The target was Enhancer of rudimentary homolog, from Spirotrichea.

Target sequence: MSATASTHTVVLLQFTEDENSRTYLDFDSINDALDGICQIYEQKLKVVNQDAQAITYDLCDLINYLDSIRDLSCLTYNDIQKTYIPHGRDWVKSKIYMSLKKQAK

Starting antibody Fv, numbered sequentially along each chain: VH: QVQLVQSGSELKKPGASVKVSCKASEYDFLLHFINWVKQAPGQGFEWMGWILPADGKTTYAQGFTGRFVFSLDTSVSTAYLQISSLKAEDTATYYCANTQEGALFYWGQGTTVTVSS VL: DVVMTQTPPSLPVNPGEPASISCRSSQSINESDLYNILHWYLQKPGQSPQLLIYKISNRASGVPDRFSGSGSGTDFTLKISWVEAEDVGVYFCSQRYGHSHTFGGGTKLEIK

Structure prediction before any mutation:
């Protein structure tokens, strides 16, 4: 028996209505994928706040950004079924919420 | 329901200090900015800046980078605004507000600081 | 440095009449920018401010549907389809741009 196993996770994105804004990212675990999504937002913040000495954001800032993405979904690999399980935007938001709340303690 | 309850109004002399408290309840205190806003008598609002309780990081608006300090006591879900070396121009009502939906969503009742000789 | 210009500064209205308040930003609000969004607040006499409209057009909880917000780019409007006595107060817009907020100068709504 192991703790939470690594789960290959694919993040599917379309940032705008433009189909050319489609891309994907993959990660070795769900937590790495959640961190990766947060990093996408952090890079956007750096562009907007070029003179800021530190980048910070609260939960609602991140949630508003995630809601602004035209399409956002994840595929998590299931070792038993040998297939990827799809998850929508609400699942991603919930997982990020729980992760941020856990880190803040 | 979300509540932000501020400490009582203060009468101060120039050169003194004041510390305004803002106790939050009924939401995830650590995960939302606490903003401070100044309203001078008969005037509009100036955003003073914010602090994120989760990491203690602050942003101070231009004009509020000197004598103004934001701080926290997360064990009691409380934010503080400290103003040192008080001047007559600091006479104002100070509000705390949390951020939700990118807006100043819930506001405290305000704390009036009066600086007079 | 965002500047918010609100008009009119004073708005006397008879009960039952419509009212319209304008807010112009010196910085265009792009829908693709993160938190470059406009909000509306009301401060009733002797009270703390309250959120009225967030993200241009969303009513906060408990706000009657006779209040509506609209606009894009640099020009934004708050409308009250039917003014009631309880609507008296100072209305102000606010724009968040990155890590900062800027308020309009306010519009005092009064009953004639």
């Amino acid at each position: 028996m192991s703790a939470t196993a690594s789960t290959h996770t694919v993040v599917l994105l379309q940032f705008t209505e433009d189909e050319n804004s489609r891309t994907y990212l993959d990660f070795d675990s769900i937590n790495d994928a959640l961190d990766g999504i947060c990093q996408i937002y952090e890079q956007k913040l750096k562009v907007v706040n070029q003179d800021a000495q530190a980048i910070t954001y609260d939960l609602c800032d991140l949630i508003n950004y995630l809601d602004s993405i035209r399409d956002l979904s994840c595929l998590t690999y299931n070792d038993i079924q040998k297939t990827y399980i799809p998850h929508g935007r609400d699942w991603v938001k919930s997982k990020i919420y729980m992760s941020l709340k856990k880190q803040a303690k | 329901q979300v509540q932000l309850v501020q400490s009582g109004s203060e009468l101060k002399k120039p050169g003194a200090s004041v510390k305004v408290s803002c106790k939050a309840s009924e939401y995830d205190f650590l995960l939302h900015f606490i903003n401070w806003v100044k309203q001078a008598p008969g005037q509009g609002f100036e955003w003073m800046g914010w602090i994120l309780p989760a990491d203690g990081k602050t942003t101070y608006a231009q004009g509020f980078t000197g004598r103004f300090v934001f701080s926290l006591d997360t064990s009691v879900s409380t934010a503080y605004l400290q103003i040192s070396s008080l001047k007559a121009e600091d006479t104002a009502t100070y509000y705390c507000a949390n951020t939700q939906e990118g807006a100043l969503f819930y506001w405290g009742q305000g704390t009036t600081v009066t600086v007079s000789s | 440095d965002v500047v918010m210009t609100q008009t009119p500064p004073s708005l006397p209205v008879n009960p039952g009449e419509p009212a319209s308040i304008s807010c112009r930003s010196s910085q265009s609000i792009n829908e693709s920018d993160l938190y470059n969004i406009l909000h509306w607040y009301l401060q009733k006499p002797g009270q703390s401010p309250q959120l009225l409209i967030y993200k241009i057009s969303n009513r906060a909880s408990g706000v009657p549907d006779r209040f509506s917000g609209s606009g894009s780019g640099t020009d934004f409007t708050l409308k009250i389809s039917w003014v009631e006595a309880e609507d008296v107060g100072v209305y102000f817009c606010s724009q968040r741009y990155g890590h900062s907020h800027t308020f309009g100068g306010g519009t005092k709504l009064e009953i004639k």

All structures and outcomes below were computed rather than measured, with each effect inferred from a prediction of the interface.

## Round 1: light G98I

The first replacement was G98I, in the third loop of the light chain, where glycine only grazed target V48 and N49.

The predicted effect was positive, and the variant became the incumbent. Isoleucine packed against both residues, although neighboring light H99 lost its packing on target N49. V48 offers a nonpolar surface at the end of a helix, and a branched hydrocarbon side chain probably filled space that glycine had left empty.

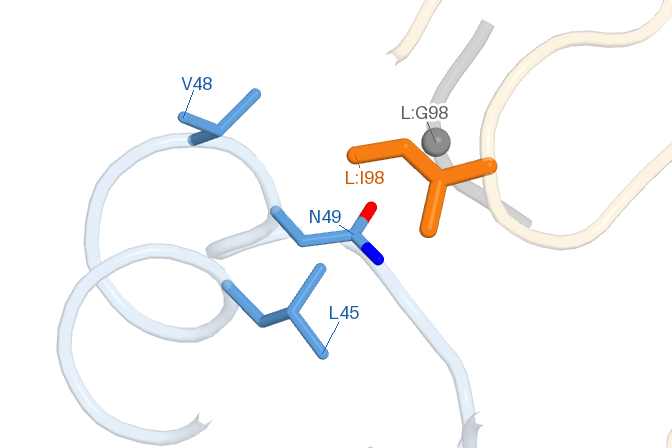
Light G98I beside target L45, V48 and N49, with the old residue in gray, the new side chain in orange and the target's residues in blue. In every panel, a dashed line is a polar contact in that particular model; a bond that most other predictions lack is treated as absent in the text.

## Round 2: heavy F33A and light Y35F

Heavy F33A and light Y35F changed the first loop of each chain. Heavy F33 had rested on the target loop T56, Y57 and D58, with a backbone hydrogen bond to D58. Light Y35 had lain against target K44, L45 and V48.

The calculation favored the pair, and both were carried forward. Heavy A33 kept the backbone bond and the packing on D58, while light F35 added target Y41 to its existing partners. The heavy loop also resettled. L31 moved its backbone hydrogen bond from target L59 to C60, H32 met C60, L30 exchanged target A104 for K101, and D28 lost its salt bridge to K101. A smaller side chain may have let this loop settle closer, and phenylalanine may have suited the largely nonpolar helix face, but this round could not divide the credit.

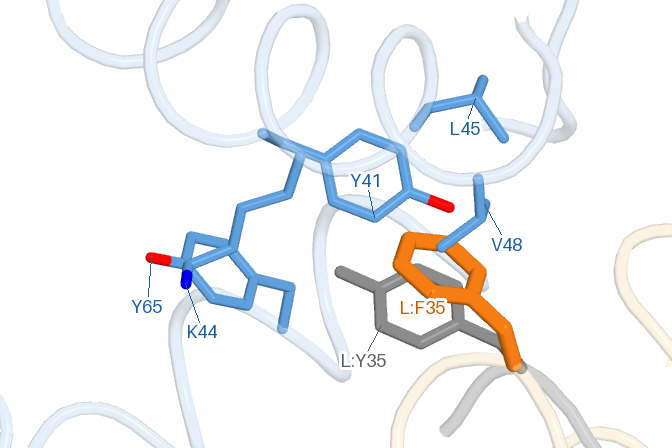
Light Y35F among target Y41, K44, L45, V48 and Y65.

## Round 3: heavy H32Y and light I98L

Heavy H32Y enlarged a ring that touched target C60, and light I98L rearranged the side chain covering target V48 and N49.

The predicted effect was strongly negative, and the incumbent stood. No reliable complex emerged, so there were no new contacts to inspect. Tyrosine might have crowded C60, or leucine might have fitted V48 less well.

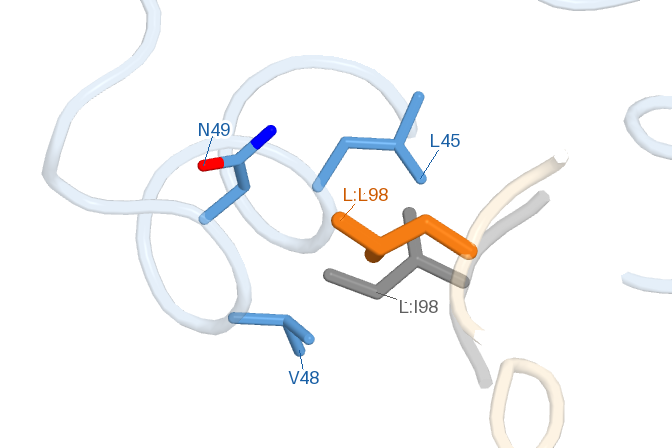
Light I98L near target L45, V48 and N49.

## Round 4: heavy D28R and heavy L52F

Heavy D28R reversed the charge of a residue that hydrogen-bonded to and leaned on target Y97. It came with heavy L52F, in the second loop, where leucine contacted target Y57 and D58.

This combination was heavily disfavored and was dropped. The antibody could not be placed on the target with confidence. Arginine may have been repelled by nearby target K101, and phenylalanine may have been too bulky for the target loop, but neither was tested alone.

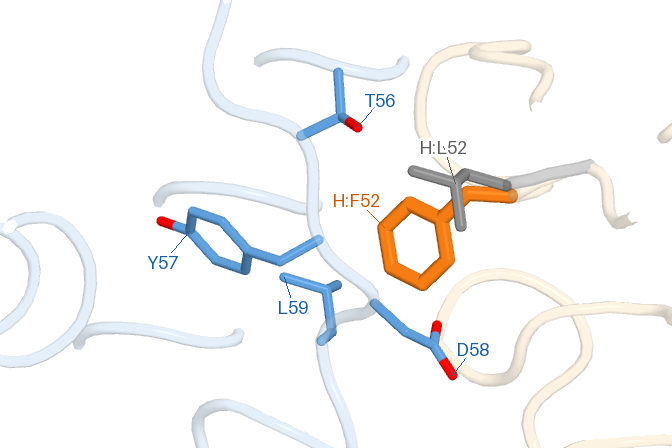
Heavy L52F, overlaid on the incumbent's pose, with target T56, Y57, D58 and L59.

## Round 5: heavy E101Q

Heavy E101Q removed a negative charge from the third loop, at a position that just brushed target N64.

The predicted effect was neutral, leaving the incumbent in place. Glutamine made the same glancing contact. The charge apparently mattered little at this edge of the interface.

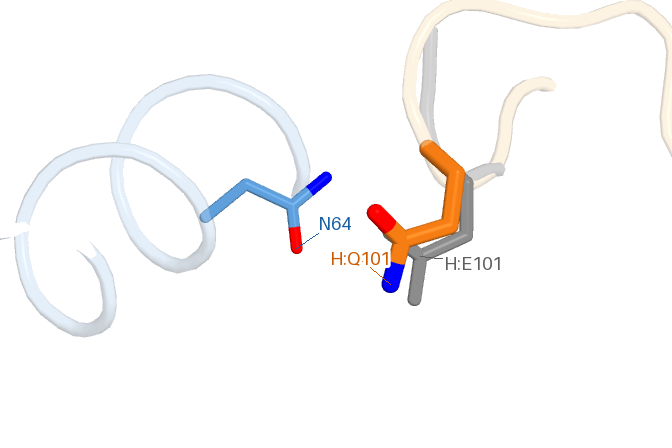
Heavy E101Q next to target N64.

## Round 6: light F35L

Light F35L put an aliphatic side chain in place of the ring spanning target Y41, K44, L45 and V48.

The calculation disfavored it by a wide margin, and F35 stayed. Leucine held L45 and V48 but no longer reached Y41 or K44, and adjacent light L34 lost target Y65. Being nonpolar was evidently not enough. The breadth of a ring seemed necessary to cover successive turns of the helix.

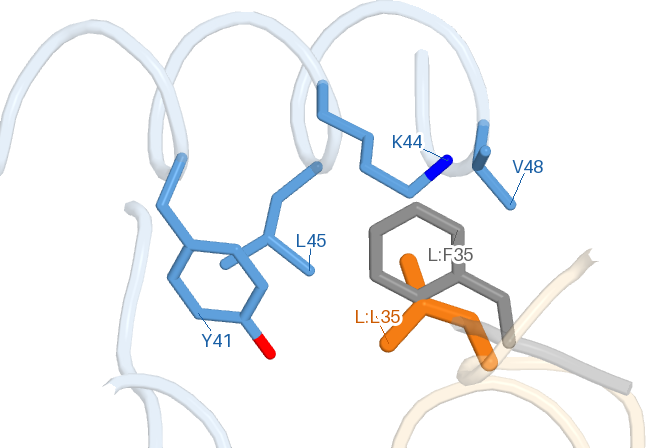
Light F35L against target Y41, K44, L45 and V48.

## Round 7: heavy G102N

Heavy G102N added a polar side chain to the third loop, where glycine made only faint contact with target D61 and N64.

A large negative effect was predicted, and glycine was retained. The variant had no dependable bound arrangement, so contacts could not explain the result. There may have been no room for a side chain, or the loop may have needed the backbone freedom of glycine.

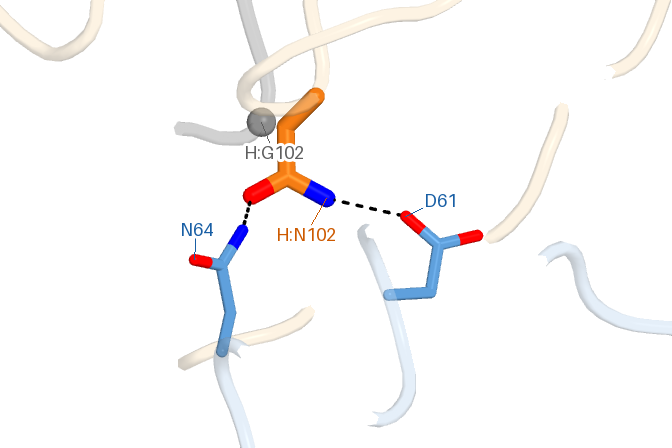
Heavy G102N near target D61 and N64.

## Round 8: light I98L

Light I98L was now made alone, exchanging the isoleucine on target V48 and N49 for its isomer.

The predicted effect was negative, and isoleucine remained. Leucine touched the same residues and light Y97 gained contact with V48, so the contacts did not account for the decline. Isoleucine branches closer to the backbone and may have fitted more snugly. The setback was smaller than in round 3, suggesting that heavy H32Y had added to the loss there.

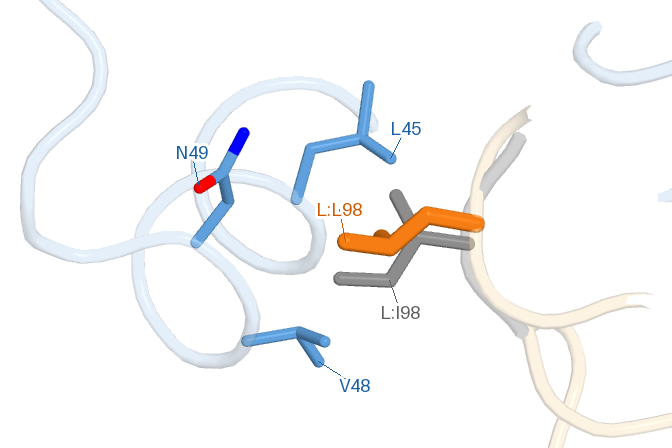
Light I98L with target L45, V48 and N49.

## Round 9: heavy L30M

Heavy L30M introduced a longer, more flexible side chain where leucine had rested on target K101.

The calculation showed no real preference, so the incumbent was kept. Methionine left K101 and merely skimmed target L59 and Y97, while light L34 picked up target Y41. The slender side chain seemed to trade one modest contact for others without filling the space.

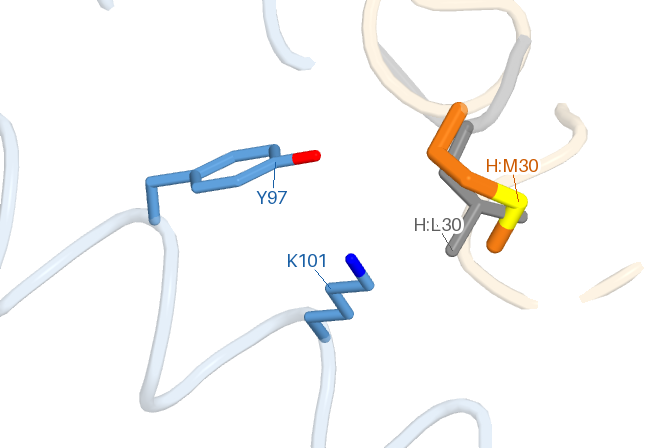
Heavy L30M near target Y97 and K101.

## Round 10: heavy L52Y

Heavy L52Y placed a large aromatic side chain where leucine met target Y57 and D58.

It was strongly disfavored and was not adopted. The prediction failed to settle on a credible complex. A rigid ring probably could not fit against this target loop, which would also be consistent with the result for L52F in round 4.

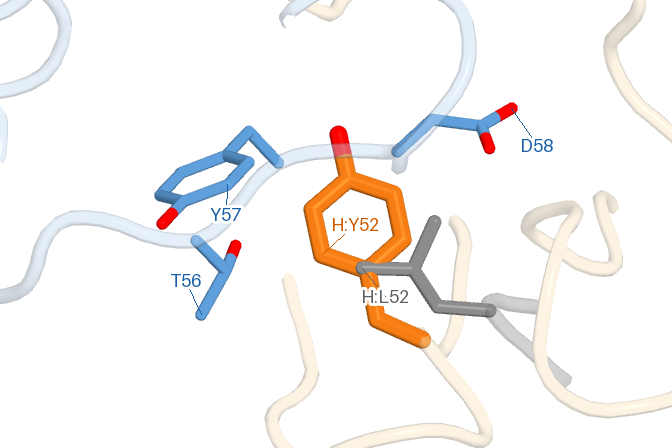
Heavy L52Y beside target T56, Y57 and D58.

## Round 11: heavy L30F and heavy L52D

Heavy L30F enlarged the residue on target K101, while heavy L52D made the residue on target Y57 and D58 acidic.

Together they had a sharply negative predicted effect, and the pair was discarded. No trustworthy binding geometry was found. Aspartate would have faced the like charge of D58 and given up nonpolar packing, a plausible cause, although this round alone could not separate the replacements.

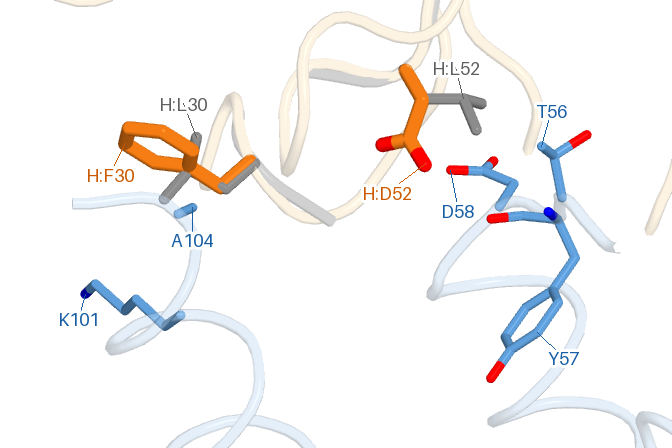
Heavy L52D and L30F, superimposed on the incumbent's pose, with target T56, Y57, D58, K101 and A104.

## Round 12: heavy L52V

Heavy L52V shortened the side chain touching target Y57 and D58 while keeping it nonpolar.

The calculation disfavored the replacement, and leucine stayed. Valine still packed on Y57 but fell short of D58. The complex survived, unlike with tyrosine, which suggested that too little bulk was less damaging here than too much.

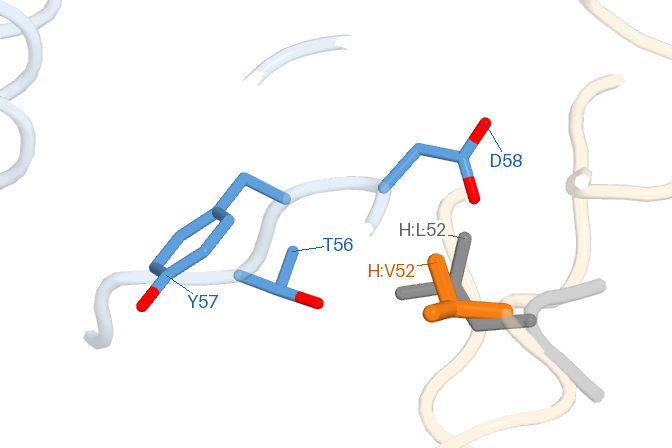
Heavy L52V with target T56, Y57 and D58.

## Round 13: heavy L52Q and light L34G

Heavy L52Q brought a polar amide to the contact with target Y57 and D58. Light L34G removed the side chain that lay on target Y65.

The predicted effect was severely negative, so the incumbent continued. The modelled placement was too uncertain to yield contacts. Each replacement took a leucine away from a target tyrosine, and either or both could have been responsible.

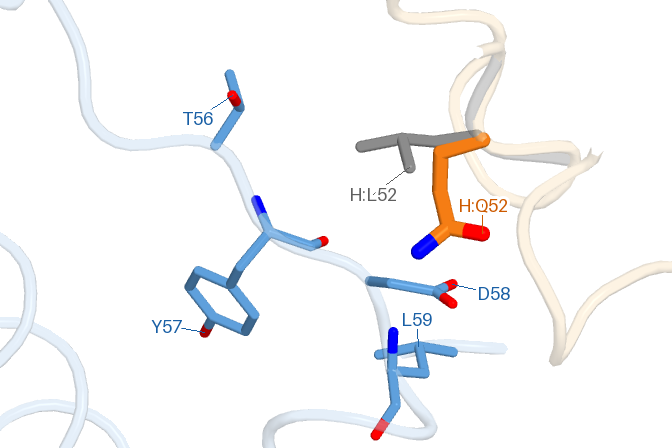
Heavy L52Q, laid over the incumbent's pose, with target T56, Y57, D58 and L59.

## Round 14: light H99N

Light H99N altered a third-loop histidine that packed on target L45 and hydrogen-bonded to the backbone of target T56.

The variant was strongly disfavored, and histidine was kept. Asparagine still formed a hydrogen bond with T56, but the packing on L45 disappeared, as did that of heavy A54 on target L59. Histidine probably served by combining a polar group with a flat packing surface, and the smaller amide replaced only the former.

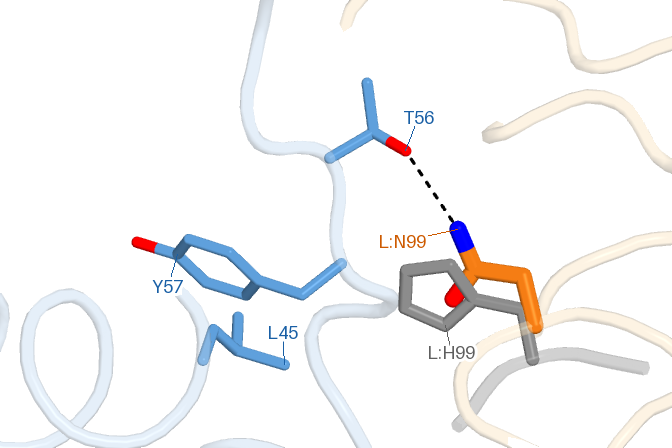
Light H99N among target L45, T56 and Y57.

## Round 15: heavy H32R

Heavy H32R substituted a long, positively charged side chain for the histidine on target C60.

The effect was predicted to be negative, and the incumbent was unchanged. Arginine kept the C60 contact and heavy D28 regained its salt bridge to target K101, but heavy A54 came away from target L59. A compact ring may have suited the site better, though the contacts gave no clear explanation. Restoring a salt bridge did not guarantee a better prediction.

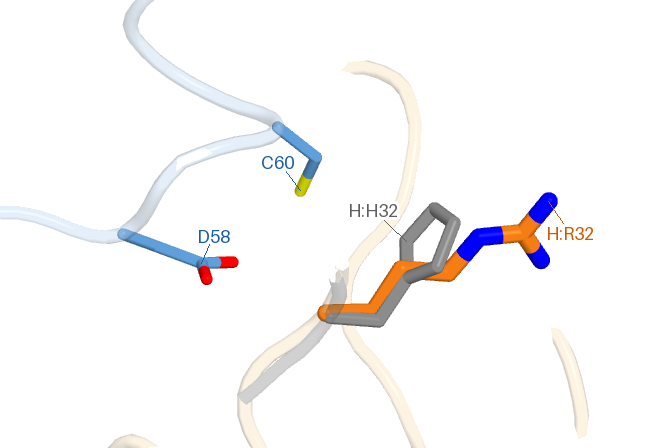
Heavy H32R beside target D58 and C60.

## Round 16: heavy L30F

Heavy L30F was made on its own, placing a ring where leucine contacted target K101.

The calculation favored it, and it became the new incumbent. Phenylalanine packed on target L59, Y97, L100, K101 and A104, a mostly nonpolar patch spanning two helices. A broad, rigid ring apparently filled the space that leucine and methionine had only bordered. This result also pointed to L52D as the source of the loss in round 11.

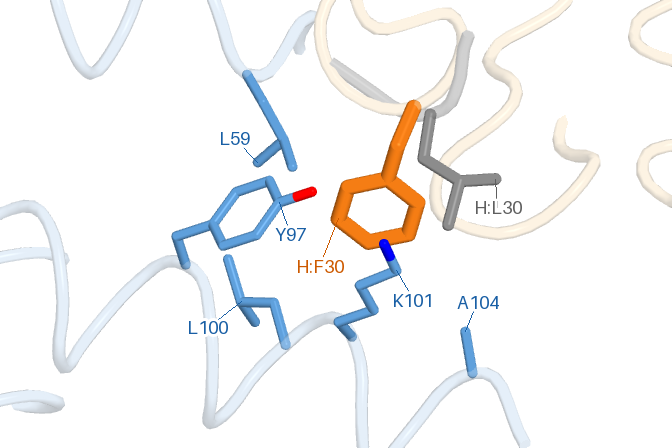
Heavy L30F among target L59, Y97, L100, K101 and A104.

## Round 17: light F35Y

Light F35Y restored the starting hydroxyl to the ring lying on target Y41, K44, L45 and V48.

The predicted effect was negative, and phenylalanine was retained. Tyrosine lost Y41, and light H99 lost its packing on target L45 and Y57. The hydroxyl may have displaced the ring and disturbed its neighbors. This supported a contribution from Y35F in round 2, while leaving that of heavy F33A unknown.

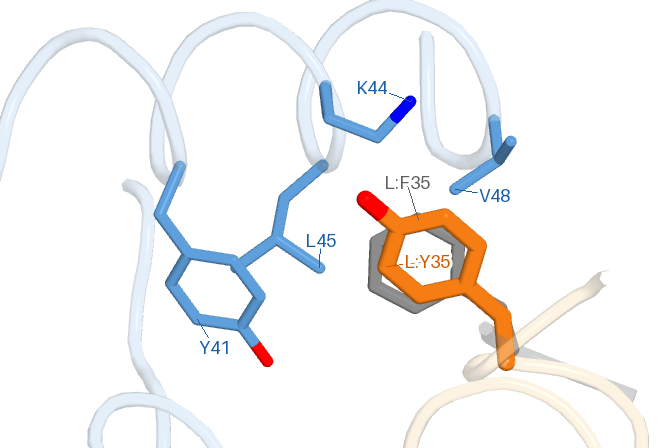
Light F35Y against target Y41, K44, L45 and V48.

## Round 18: heavy L31S and heavy E101F

Heavy L31S shrank a residue that packed on target L59 and Y97 and made a backbone hydrogen bond with target C60. Heavy E101F put a ring at the position grazing target N64.

The predicted effect was about neutral, and neither was carried forward. Serine kept L59 and the backbone bond but lost Y97, phenylalanine packed on N64, and heavy A54 lost target L59. A gain may have offset a loss, or both side chains may have mattered little.

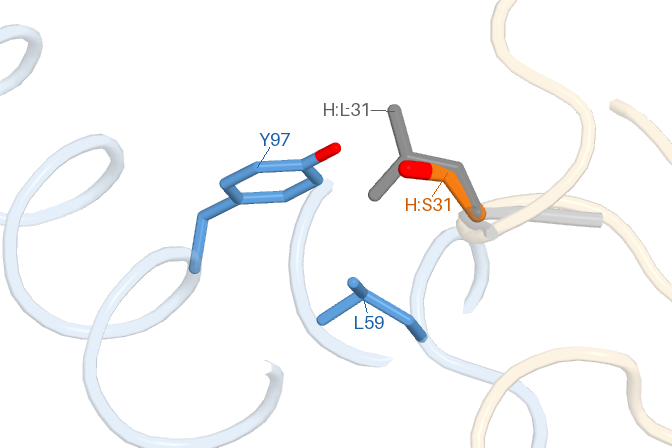
Heavy L31S near target L59 and Y97.

## The resulting design

The best design was the incumbent from round 16, carrying heavy L30F and F33A with light Y35F and G98I. The calculation favored it far above the start, and its predicted interface was confident.

Final sequence: VH: QVQLVQSGSELKKPGASVKVSCKASEYDFFLHAINWVKQAPGQGFEWMGWILPADGKTTYAQGFTGRFVFSLDTSVSTAYLQISSLKAEDTATYYCANTQEGALFYWGQGTTVTVSS VL: DVVMTQTPPSLPVNPGEPASISCRSSQSINESDLFNILHWYLQKPGQSPQLLIYKISNRASGVPDRFSGSGSGTDFTLKISWVEAEDVGVYFCSQRYIHSHTFGGGTKLEIK

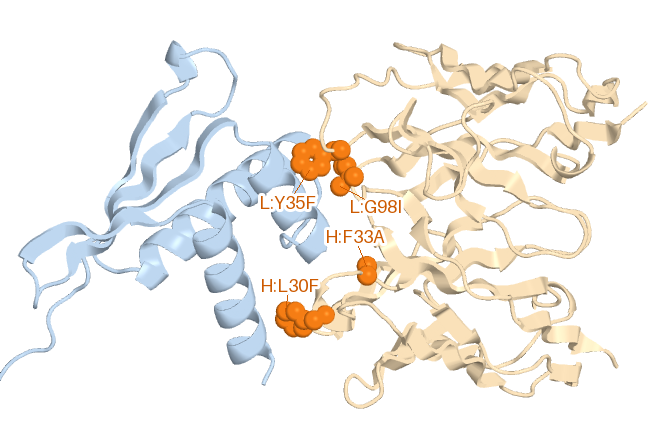
The whole final complex, with the target in pale blue, the antibody in pale orange and the side chains that differ from the start as orange spheres.

## What the predictions favored

The predictions favored well-fitted nonpolar side chains on two target patches. On the helix bearing Y41, K44, L45 and V48, they preferred phenylalanine at light 35 over leucine or tyrosine, isoleucine at light 98 over glycine or leucine, and histidine over asparagine at light 99, which also bonded to the target T56 backbone. On the patch formed by target L59, Y97, L100, K101 and A104, they preferred phenylalanine at heavy 30.

Between these patches, target Y57 to D61 appeared to demand a close fit. Leucine was best at heavy 52, where valine seemed too short and every variant carrying an aromatic, acidic or amide side chain fared far worse, though only tyrosine among those was tested alone. Histidine at heavy 32 and glycine at heavy 102 were preferred to the larger residues tried, while heavy 101 appeared tolerant.

The final model also held backbone hydrogen bonds from heavy L31 and A33 to target C60 and D58, a hydrogen bond from heavy D28 to target Y97, and a salt bridge from light R96 to target D61, although their individual worth was not isolated. Overall, the predictions favored filling the nonpolar patches while avoiding extra bulk against the central stretch and the loss of ring packing along the helix.